# Side-chain changes in a nanobody against BolA

A phenylalanine followed by an alanine makes a small hydrophobic patch on a helix of the target, the BolA protein of Pseudomonadota. Charged residues lie along the same helix, and a β-strand runs beside it. All structures and outcomes here are computed, and none has been measured.

Target: MGMKDAIAAKLTAGLSPTHLSVTDESDRHIGHSGWREGGETHFRVDITSPAFAGKSRIERHRMVNALLAEEFARGMHALAVTARAPGE

Starting nanobody: EVQLLESGGGEVQPGGSLRLSCAASGFTVSDYYMSWYRQAPGKQREWVSIIWESGSTSYAESVKGRFTISRDNAKNTLYLQMSSLRAEDTAVYYCARFTISPLAELEFRPDYYWGQGTLVTVKP

The predicted pose of the binder on its target:
């Protein structure tokens, strides 16, 4: 299972989102971060979940990052996150 | 000052067992993501295992079922119990503390502190 699919599965299981978009953005960072073998180093997540209701942006980011700690350990260099509660 | 000191490496026959230790100072191990990595000669460092602050664990597929990560909070020490060792497990093993830190306003990256490493040699 590729890293994009693993991210989506973990966020789906952990946060029951009403909207989820996971994008591999590694190609936009070639050159500037030095040479890299293959993609799967930079991802963007746009997620809407009722679990975020009443939570600050910092808390929402912690919830997402904790669910994806393995992906960071496996080699994800960077993650961009936009986290919304329903109706935001 | 944050320090991580690995020990327990050595030579072992195929099928054998070793327990690696990582003594931590300057921070509390249960407050962070703690991980083991390894680097075989001529290869890139690869992830082996992680333990969350909660105590949940995960493993690289190549070691799943053979290695167990654990910690002893009273001793502030991380462990890797290795069993059914194979020649391909030969590597320098590194303990790491990491956090996920802001790189930019909405962007995050891992930030590591590394131990010095302990050598494990599984005889052919």
């Amino acid at each position: 299972m590729g890293m994009k699919d693993a991210i989506a599965a973990k966020l789906t299981a952990g946060l029951s989102p009403t909207h989820l978009s996971v994008t591999d953005e590694s190609d936009r960072h070639i050159g500037h971060s030095g040479w890299r073998e293959g993609g799967e180093t930079h991802f963007r997540v746009d997620i809407t979940s009722p679990a975020f209701a009443g939570k600050s942006r910092i808390e929402r980011h912690r919830m997402v990052n904790a669910l994806l700690a393995e992906e960071f350990a496996r080699g994800m260099h960077a993650l961009a996150v936009t986290a919304r509660a329903p109706g935001e | 000052e944050v320090q991580l000191l690995e020990s327990g490496g050595g030579e072992v026959q195929p099928g054998g067992s070793l327990r690696l230790s990582c003594a931590a100072s300057g921070f509390t191990v249960s407050d962070y993501y703690m991980s083991w990595y390894r680097q075989a000669p001529g290869k890139q460092r690869e992830w082996v295992s992680i333990i969350w602050e909660s105590g949940s664990t995960s493993y690289a597929e190549s070691v799943k079922g053979r290695f167990t990560i654990s910690r002893d909070n009273a001793k502030n020490t991380l462990y890797l119990q290795m069993s059914s060792l194979r020649a391909e497990d030969t590597a320098v093993y590194y303990c790491a503390r990491f956090t996920i830190s802001p790189l930019a306003e909405l962007e995050f990256r891992p930030d590591y502190y590394w131990g010095q490493g302990t050598l494990v040699t599984v005889k052919p």

The patch is target Phe72 and Ala73. Numbering is sequential along each chain, with no antibody scheme. Each variant is made from, and compared with, the best design so far, called the template.

## P110I

Binder Pro110, in CDR3, rests against target Phe72 and His77. When isoleucine replaces it, predicted binding is greatly weakened. No reliable complex emerges, perhaps because proline's ring both fits this spot and shapes the loop.

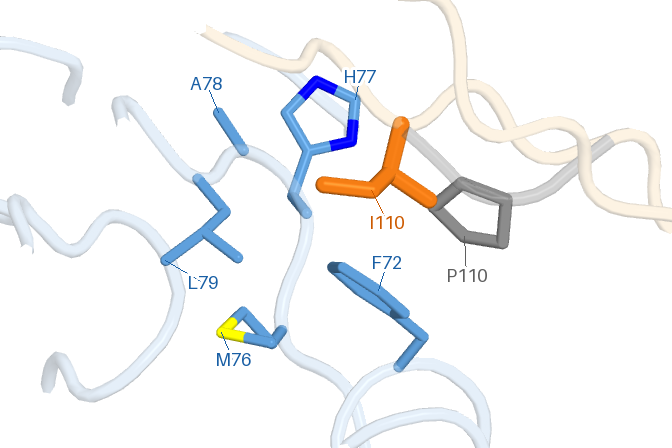
P110I beside target Phe72, His77 and Leu79, with the old side chain gray, the new one orange and target residues blue. These views use one predicted model apiece and draw its polar contacts as dashes; the text follows the consensus of the predictions, so the two can differ.

## I100L

Ile100 of CDR3 touches target Asn65, Ala69 and Phe72. Leucine is predicted to reduce affinity sharply, leaving the binder's placement uncertain. Since the two are isomers, the position of the branch probably matters.

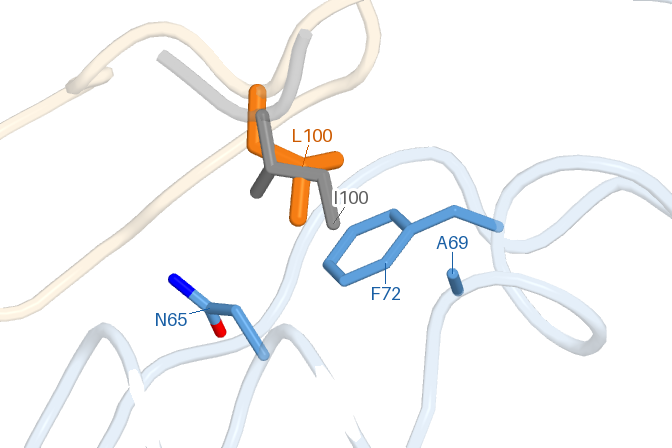
I100L with target Asn65, Ala69 and Phe72.

## F98M

Phe98, early in CDR3, lies against target Ala73. On its own, methionine appears to strongly disfavor modelled binding. No dependable pose results, and a flexible chain may be a poor substitute for a flat ring.

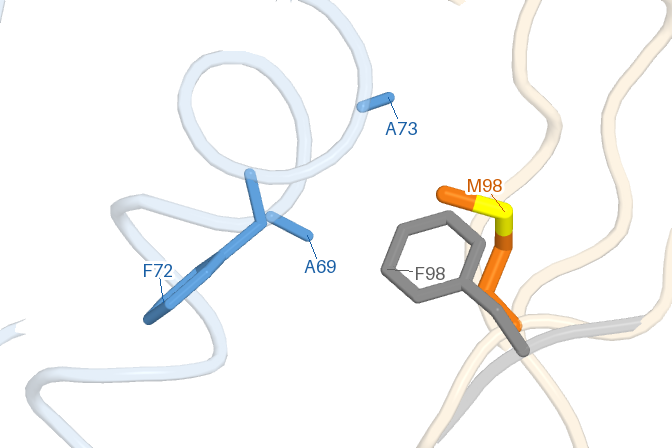
F98M laid onto the template's pose, with target Ala69, Phe72 and Ala73.

## F98V

When valine replaces the same ring over target Ala73, predicted binding is again far weaker, with no convincing complex. Hydrophobicity alone seems insufficient here.

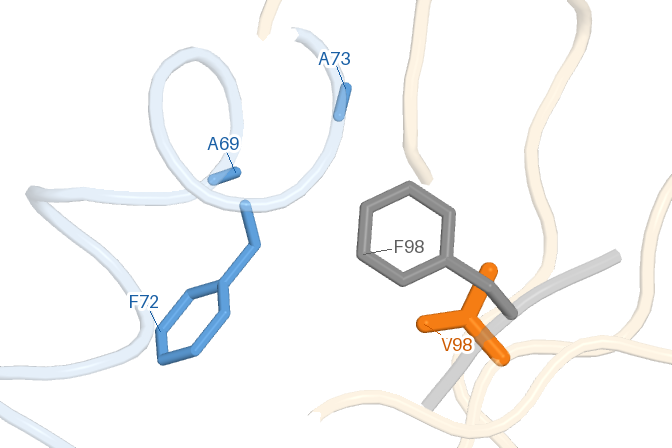
F98V with target Ala69, Phe72 and Ala73.

## E53P

Glu53 in CDR2 makes no steady contact with BolA. Proline is predicted to enhance affinity, and E53P joins the template. It makes no steady contact either, so contacts don't explain the gain, though it may stiffen the loop.

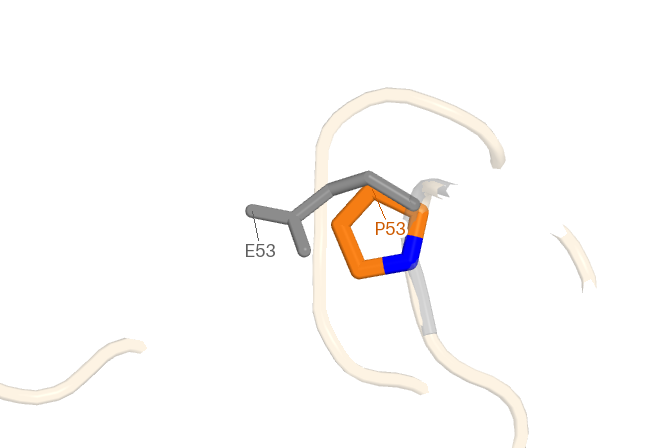
E53P, with no target residue near enough to draw.

## L106D

Leu106 of CDR3 forms a backbone-to-backbone hydrogen bond with target Val81. Aspartate alone appears to strongly favor modelled binding and is carried forward. It keeps that bond, forms a salt bridge with target Arg57, and both hydrogen-bonds to and leans on target His61. Binder Phe108 gains contact with target Asn65, while binder Glu107 leaves target Ala78. A carboxylate probably suits this basic, polar end of the helix better than a hydrocarbon does.

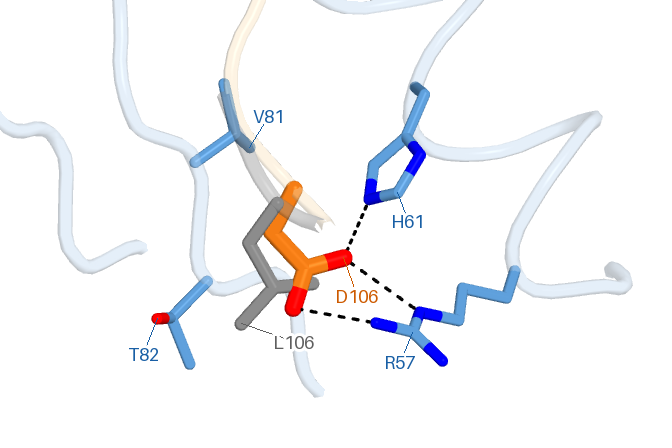
L106D with target Arg57, His61, Val81 and Thr82.

## I100M

Binder Ile100 sits against target Asn65, Ala69 and Phe72. With methionine in the template, predicted binding is weakened. Those contacts survive, but binder Phe108 loses its packing against target Asn65 and Val81, suggesting that isoleucine's shape helps seat the ring.

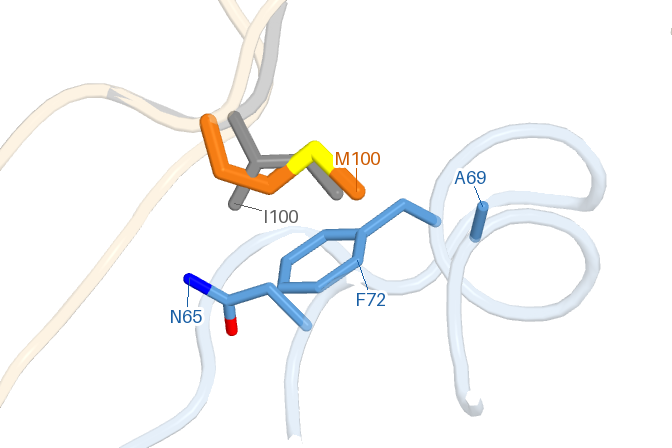
I100M with target Asn65, Ala69 and Phe72.

## S58K

Ser58 in CDR2 hydrogen-bonds to target Glu70. Lysine is computed to reduce affinity. It touches the glutamate without forming a hydrogen bond or salt bridge, so a well-placed hydroxyl seems worth more than an opposite charge on a long chain.

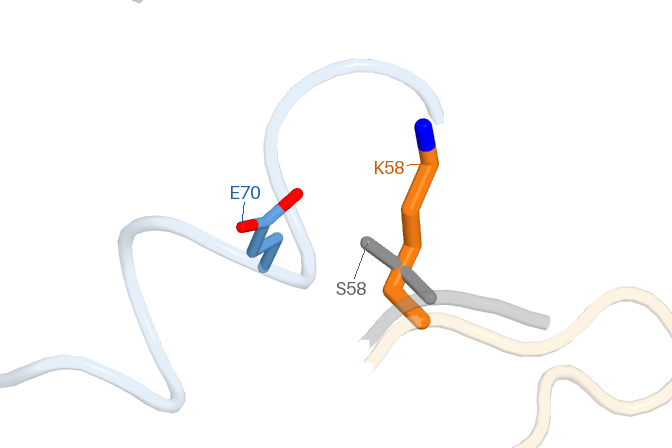
S58K with target Glu70.

## F98P+F108L+Y112T

In CDR3, Phe98 meets target Ala73, and Tyr112 hydrogen-bonds to the backbone of target Phe72. Binder Phe108 covers target His61, Asn65 and Val81 while pairing backbones with Leu79. Together, the mutations appear to heavily disfavor modelled binding, and no trustworthy pose remains. Losing three aromatic rings plausibly strips out packing, but the blame cannot be divided.

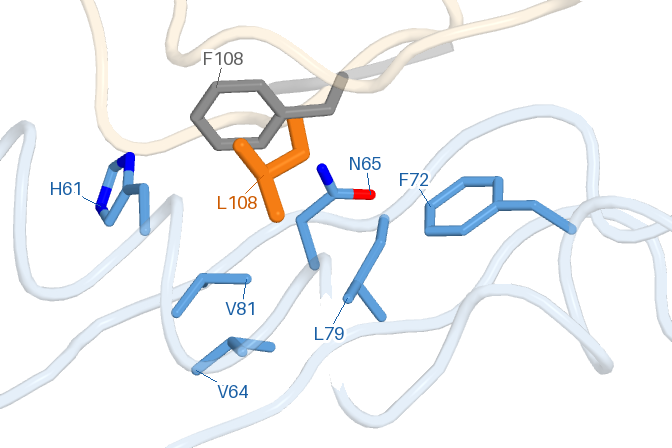
F108L with target His61, Asn65, Phe72, Leu79 and Val81.

## F108N

Here the ring over target His61, Asn65 and Val81 is changed alone. With asparagine, predicted binding is much weaker. The new residue hydrogen-bonds to target His61, Asn65 and the Leu79 backbone, and binder Pro102, Leu103 and Glu107 gain contacts. However, binder Glu105 loses its salt bridge to target Arg57, and binder Asp106 its hydrogen bond to target His61. The added polar bonds apparently cannot repay the lost ring and the disturbance around it.

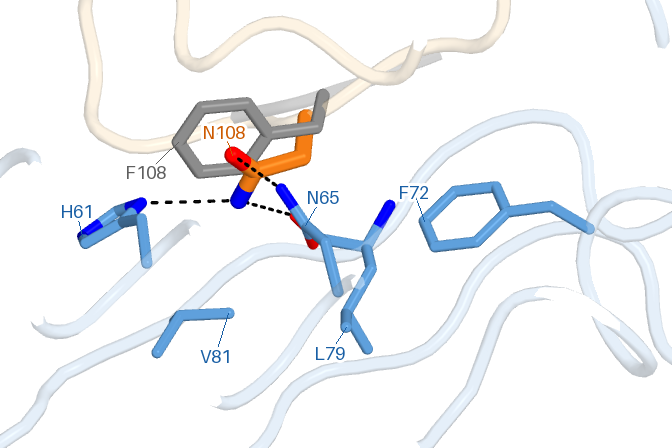
F108N with target His61, Asn65, Phe72, Leu79 and Val81.

## S101I+E107V+Y112F

Within CDR3, Ser101 has no steady partner, Glu107 touches target Ala80, and Tyr112 bonds to the backbone of target Phe72. The combination is predicted to enhance affinity, and all three enter the template. Ile101 still lacks a partner, Val107 keeps the alanine contact, and Phe112 gives up the hydrogen bond, only grazing target Phe72 and Ala73. Valine may suit pairing with the target's strand, but no mutation is isolated.

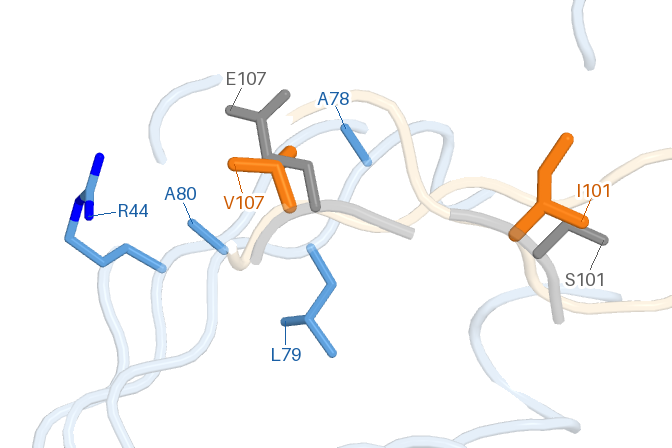
E107V and S101I with target Arg44, Ala78, Leu79 and Ala80.

## I50R+E105R+R109N

Ile50 of CDR2 contacts target Ala69. In CDR3, Glu105 forms a salt bridge with target Arg57, and Arg109 brushes target Phe72 and His77. Jointly, these mutations appear to strongly disfavor computed binding, and the complex becomes uncertain. Arg105 could be repelled by the target's arginine, and Arg50 could bury a charge.

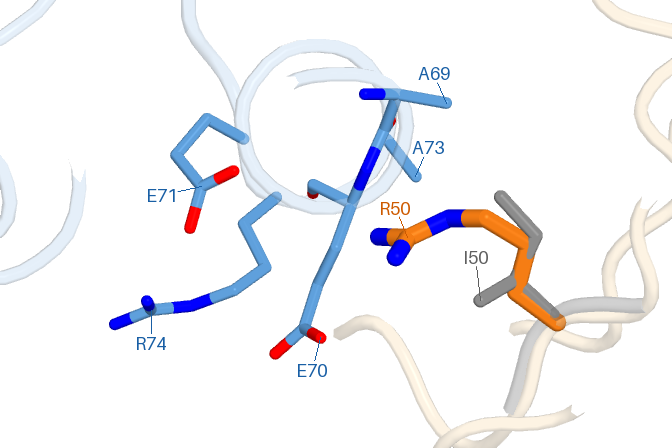
I50R laid onto the template's pose, with target Ala69, Glu70, Ala73 and Arg74.

## S35K

Ser35 of CDR1 only just reaches target Ala73. When lysine is introduced, predicted binding falls steeply, without a reliable pose. There is probably no room for a long, charged side chain.

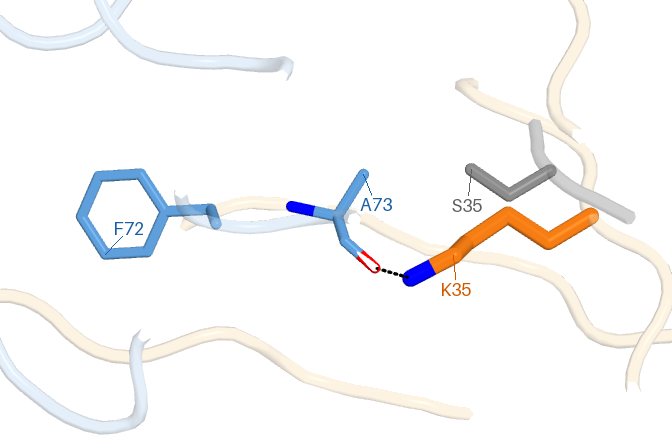
S35K with target Phe72 and Ala73.

## W52F+D106V+F112Y

Trp52 of CDR2 covers target Ala69 and Glu70 and hydrogen-bonds to the Ala66 backbone. Binder Asp106 engages target Arg57 and His61, while binder Phe112 skims the patch. This variant is predicted to reduce affinity. Phe52 makes only faint contact, Val106 retains just its backbone bond, and binder Ile50 leaves target Ala69. Tyr112 regains its bond to target Phe72, which seemingly cannot offset those losses.

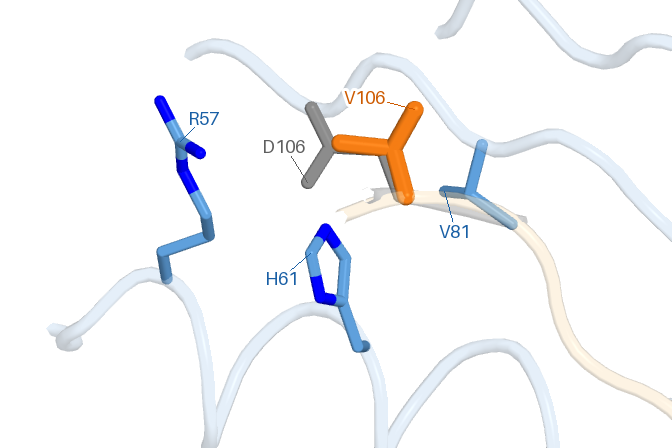
D106V with target Arg57, His61 and Val81.

## S35W+D106I+P110I

Binder Ser35 lies near target Ala73, Asp106 holds target Arg57 and His61, and Pro110 meets target Phe72 and His77. Together, the replacements appear to greatly disfavor modelled binding, and no credible complex forms. P110I was very costly alone, and tryptophan's bulk and the missing carboxylate may add to that.

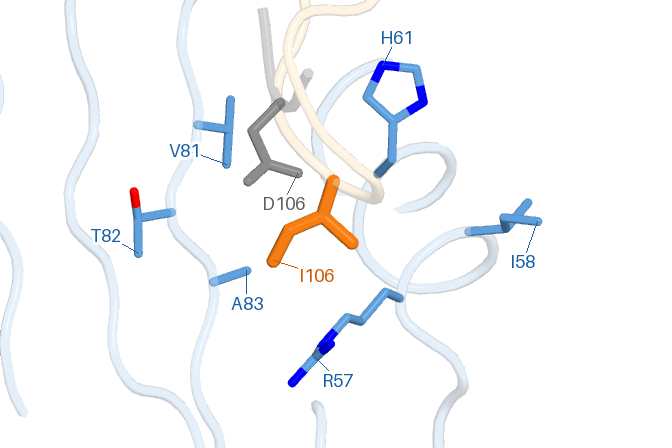
D106I with target Arg57, Ile58, His61 and Val81.

## R109E

Binder Arg109 lightly touches target Phe72 and His77. With glutamate, predicted binding is essentially unchanged, and the template keeps arginine. The contact stays marginal, so charge here probably matters little.

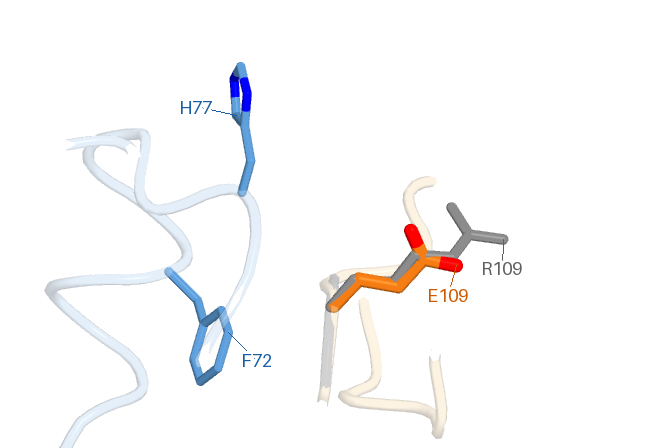
R109E with target Phe72 and His77.

## I100Y+F108Y+P110Y

Binder Ile100, Phe108 and Pro110 between them cover target His61, Asn65, Phe72, His77 and Val81. Three tyrosines are predicted to reduce affinity severely, leaving no dependable pose. Crowding is a likely cause, though it cannot be traced to one position.

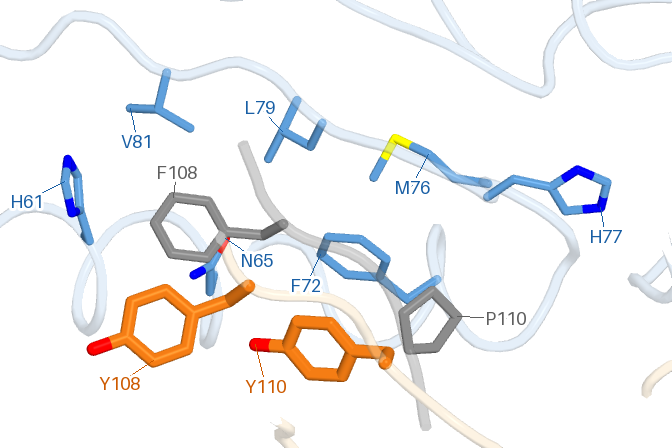
F108Y and P110Y laid onto the template's pose, with target His61, Asn65, Phe72 and His77.

## S35D+V107L+F108P

Binder Ser35 borders target Ala73, Val107 touches target Ala80, and Phe108 spans the target's helix and strand. As a set, the mutations appear to strongly disfavor computed binding, and the binder cannot be placed with confidence. Proline lacks both the aromatic ring and a backbone NH, which may break the pairing with target Leu79, and Asp35 may bury a charge.

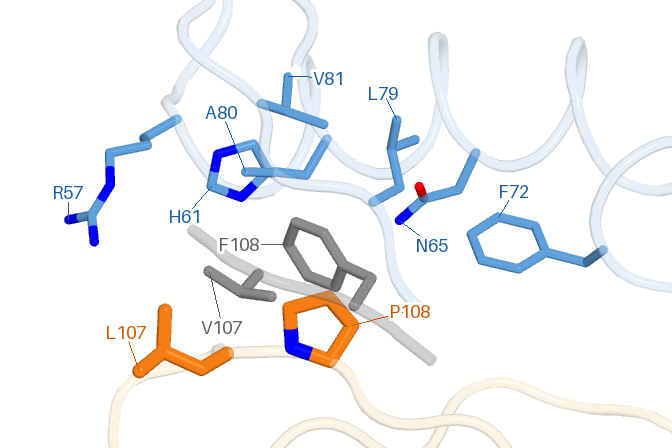
F108P and V107L with target His61, Asn65, Leu79, Ala80 and Val81.

## E53P+S101I+L106D+E107V+Y112F

The best design carries these five mutations. It is predicted to bind far better than the start, with a confidently modelled interface.

Final nanobody: EVQLLESGGGEVQPGGSLRLSCAASGFTVSDYYMSWYRQAPGKQREWVSIIWPSGSTSYAESVKGRFTISRDNAKNTLYLQMSSLRAEDTAVYYCARFTIIPLAEDVFRPDFYWGQGTLVTVKP

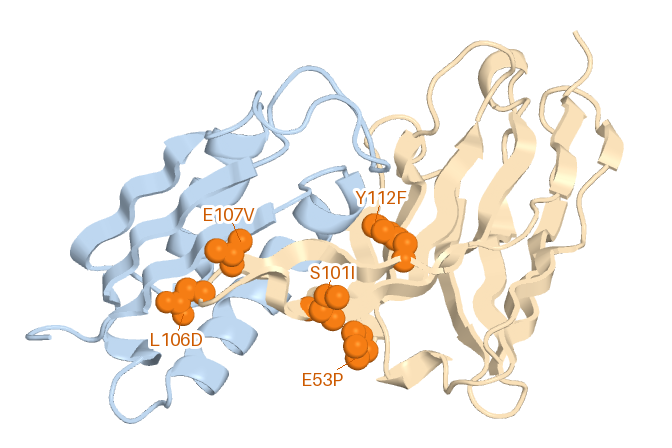
The final complex, with BolA pale blue, the nanobody pale orange and side chains that differ from the start as orange spheres.

## What BolA wants from a binder

The predictions favor closely fitted hydrophobic side chains on and around the target's Phe72 patch: phenylalanines at binder positions 98 and 108, isoleucine at 100 and proline at 110. Even conservative replacements can be costly there. Binder residues 106 and 108 pair backbones with target Val81 and Leu79, and target Arg57 and His61 are best met by Asp106, with Glu105 adding a second salt bridge to the arginine.

Along target Ala69 to Arg74, the models favor a short hydrogen-bonding side chain at binder 58 and a small one at 35. Binder Tyr33, Tyr37, Trp47, Ile50 and Trp52 also line this stretch, though none is tested alone. Proline is favored at 53, and 109 tolerates either charge. The predictions argue against bulk at 35, lysine at 58, and trading the ring at 108 for polar contacts.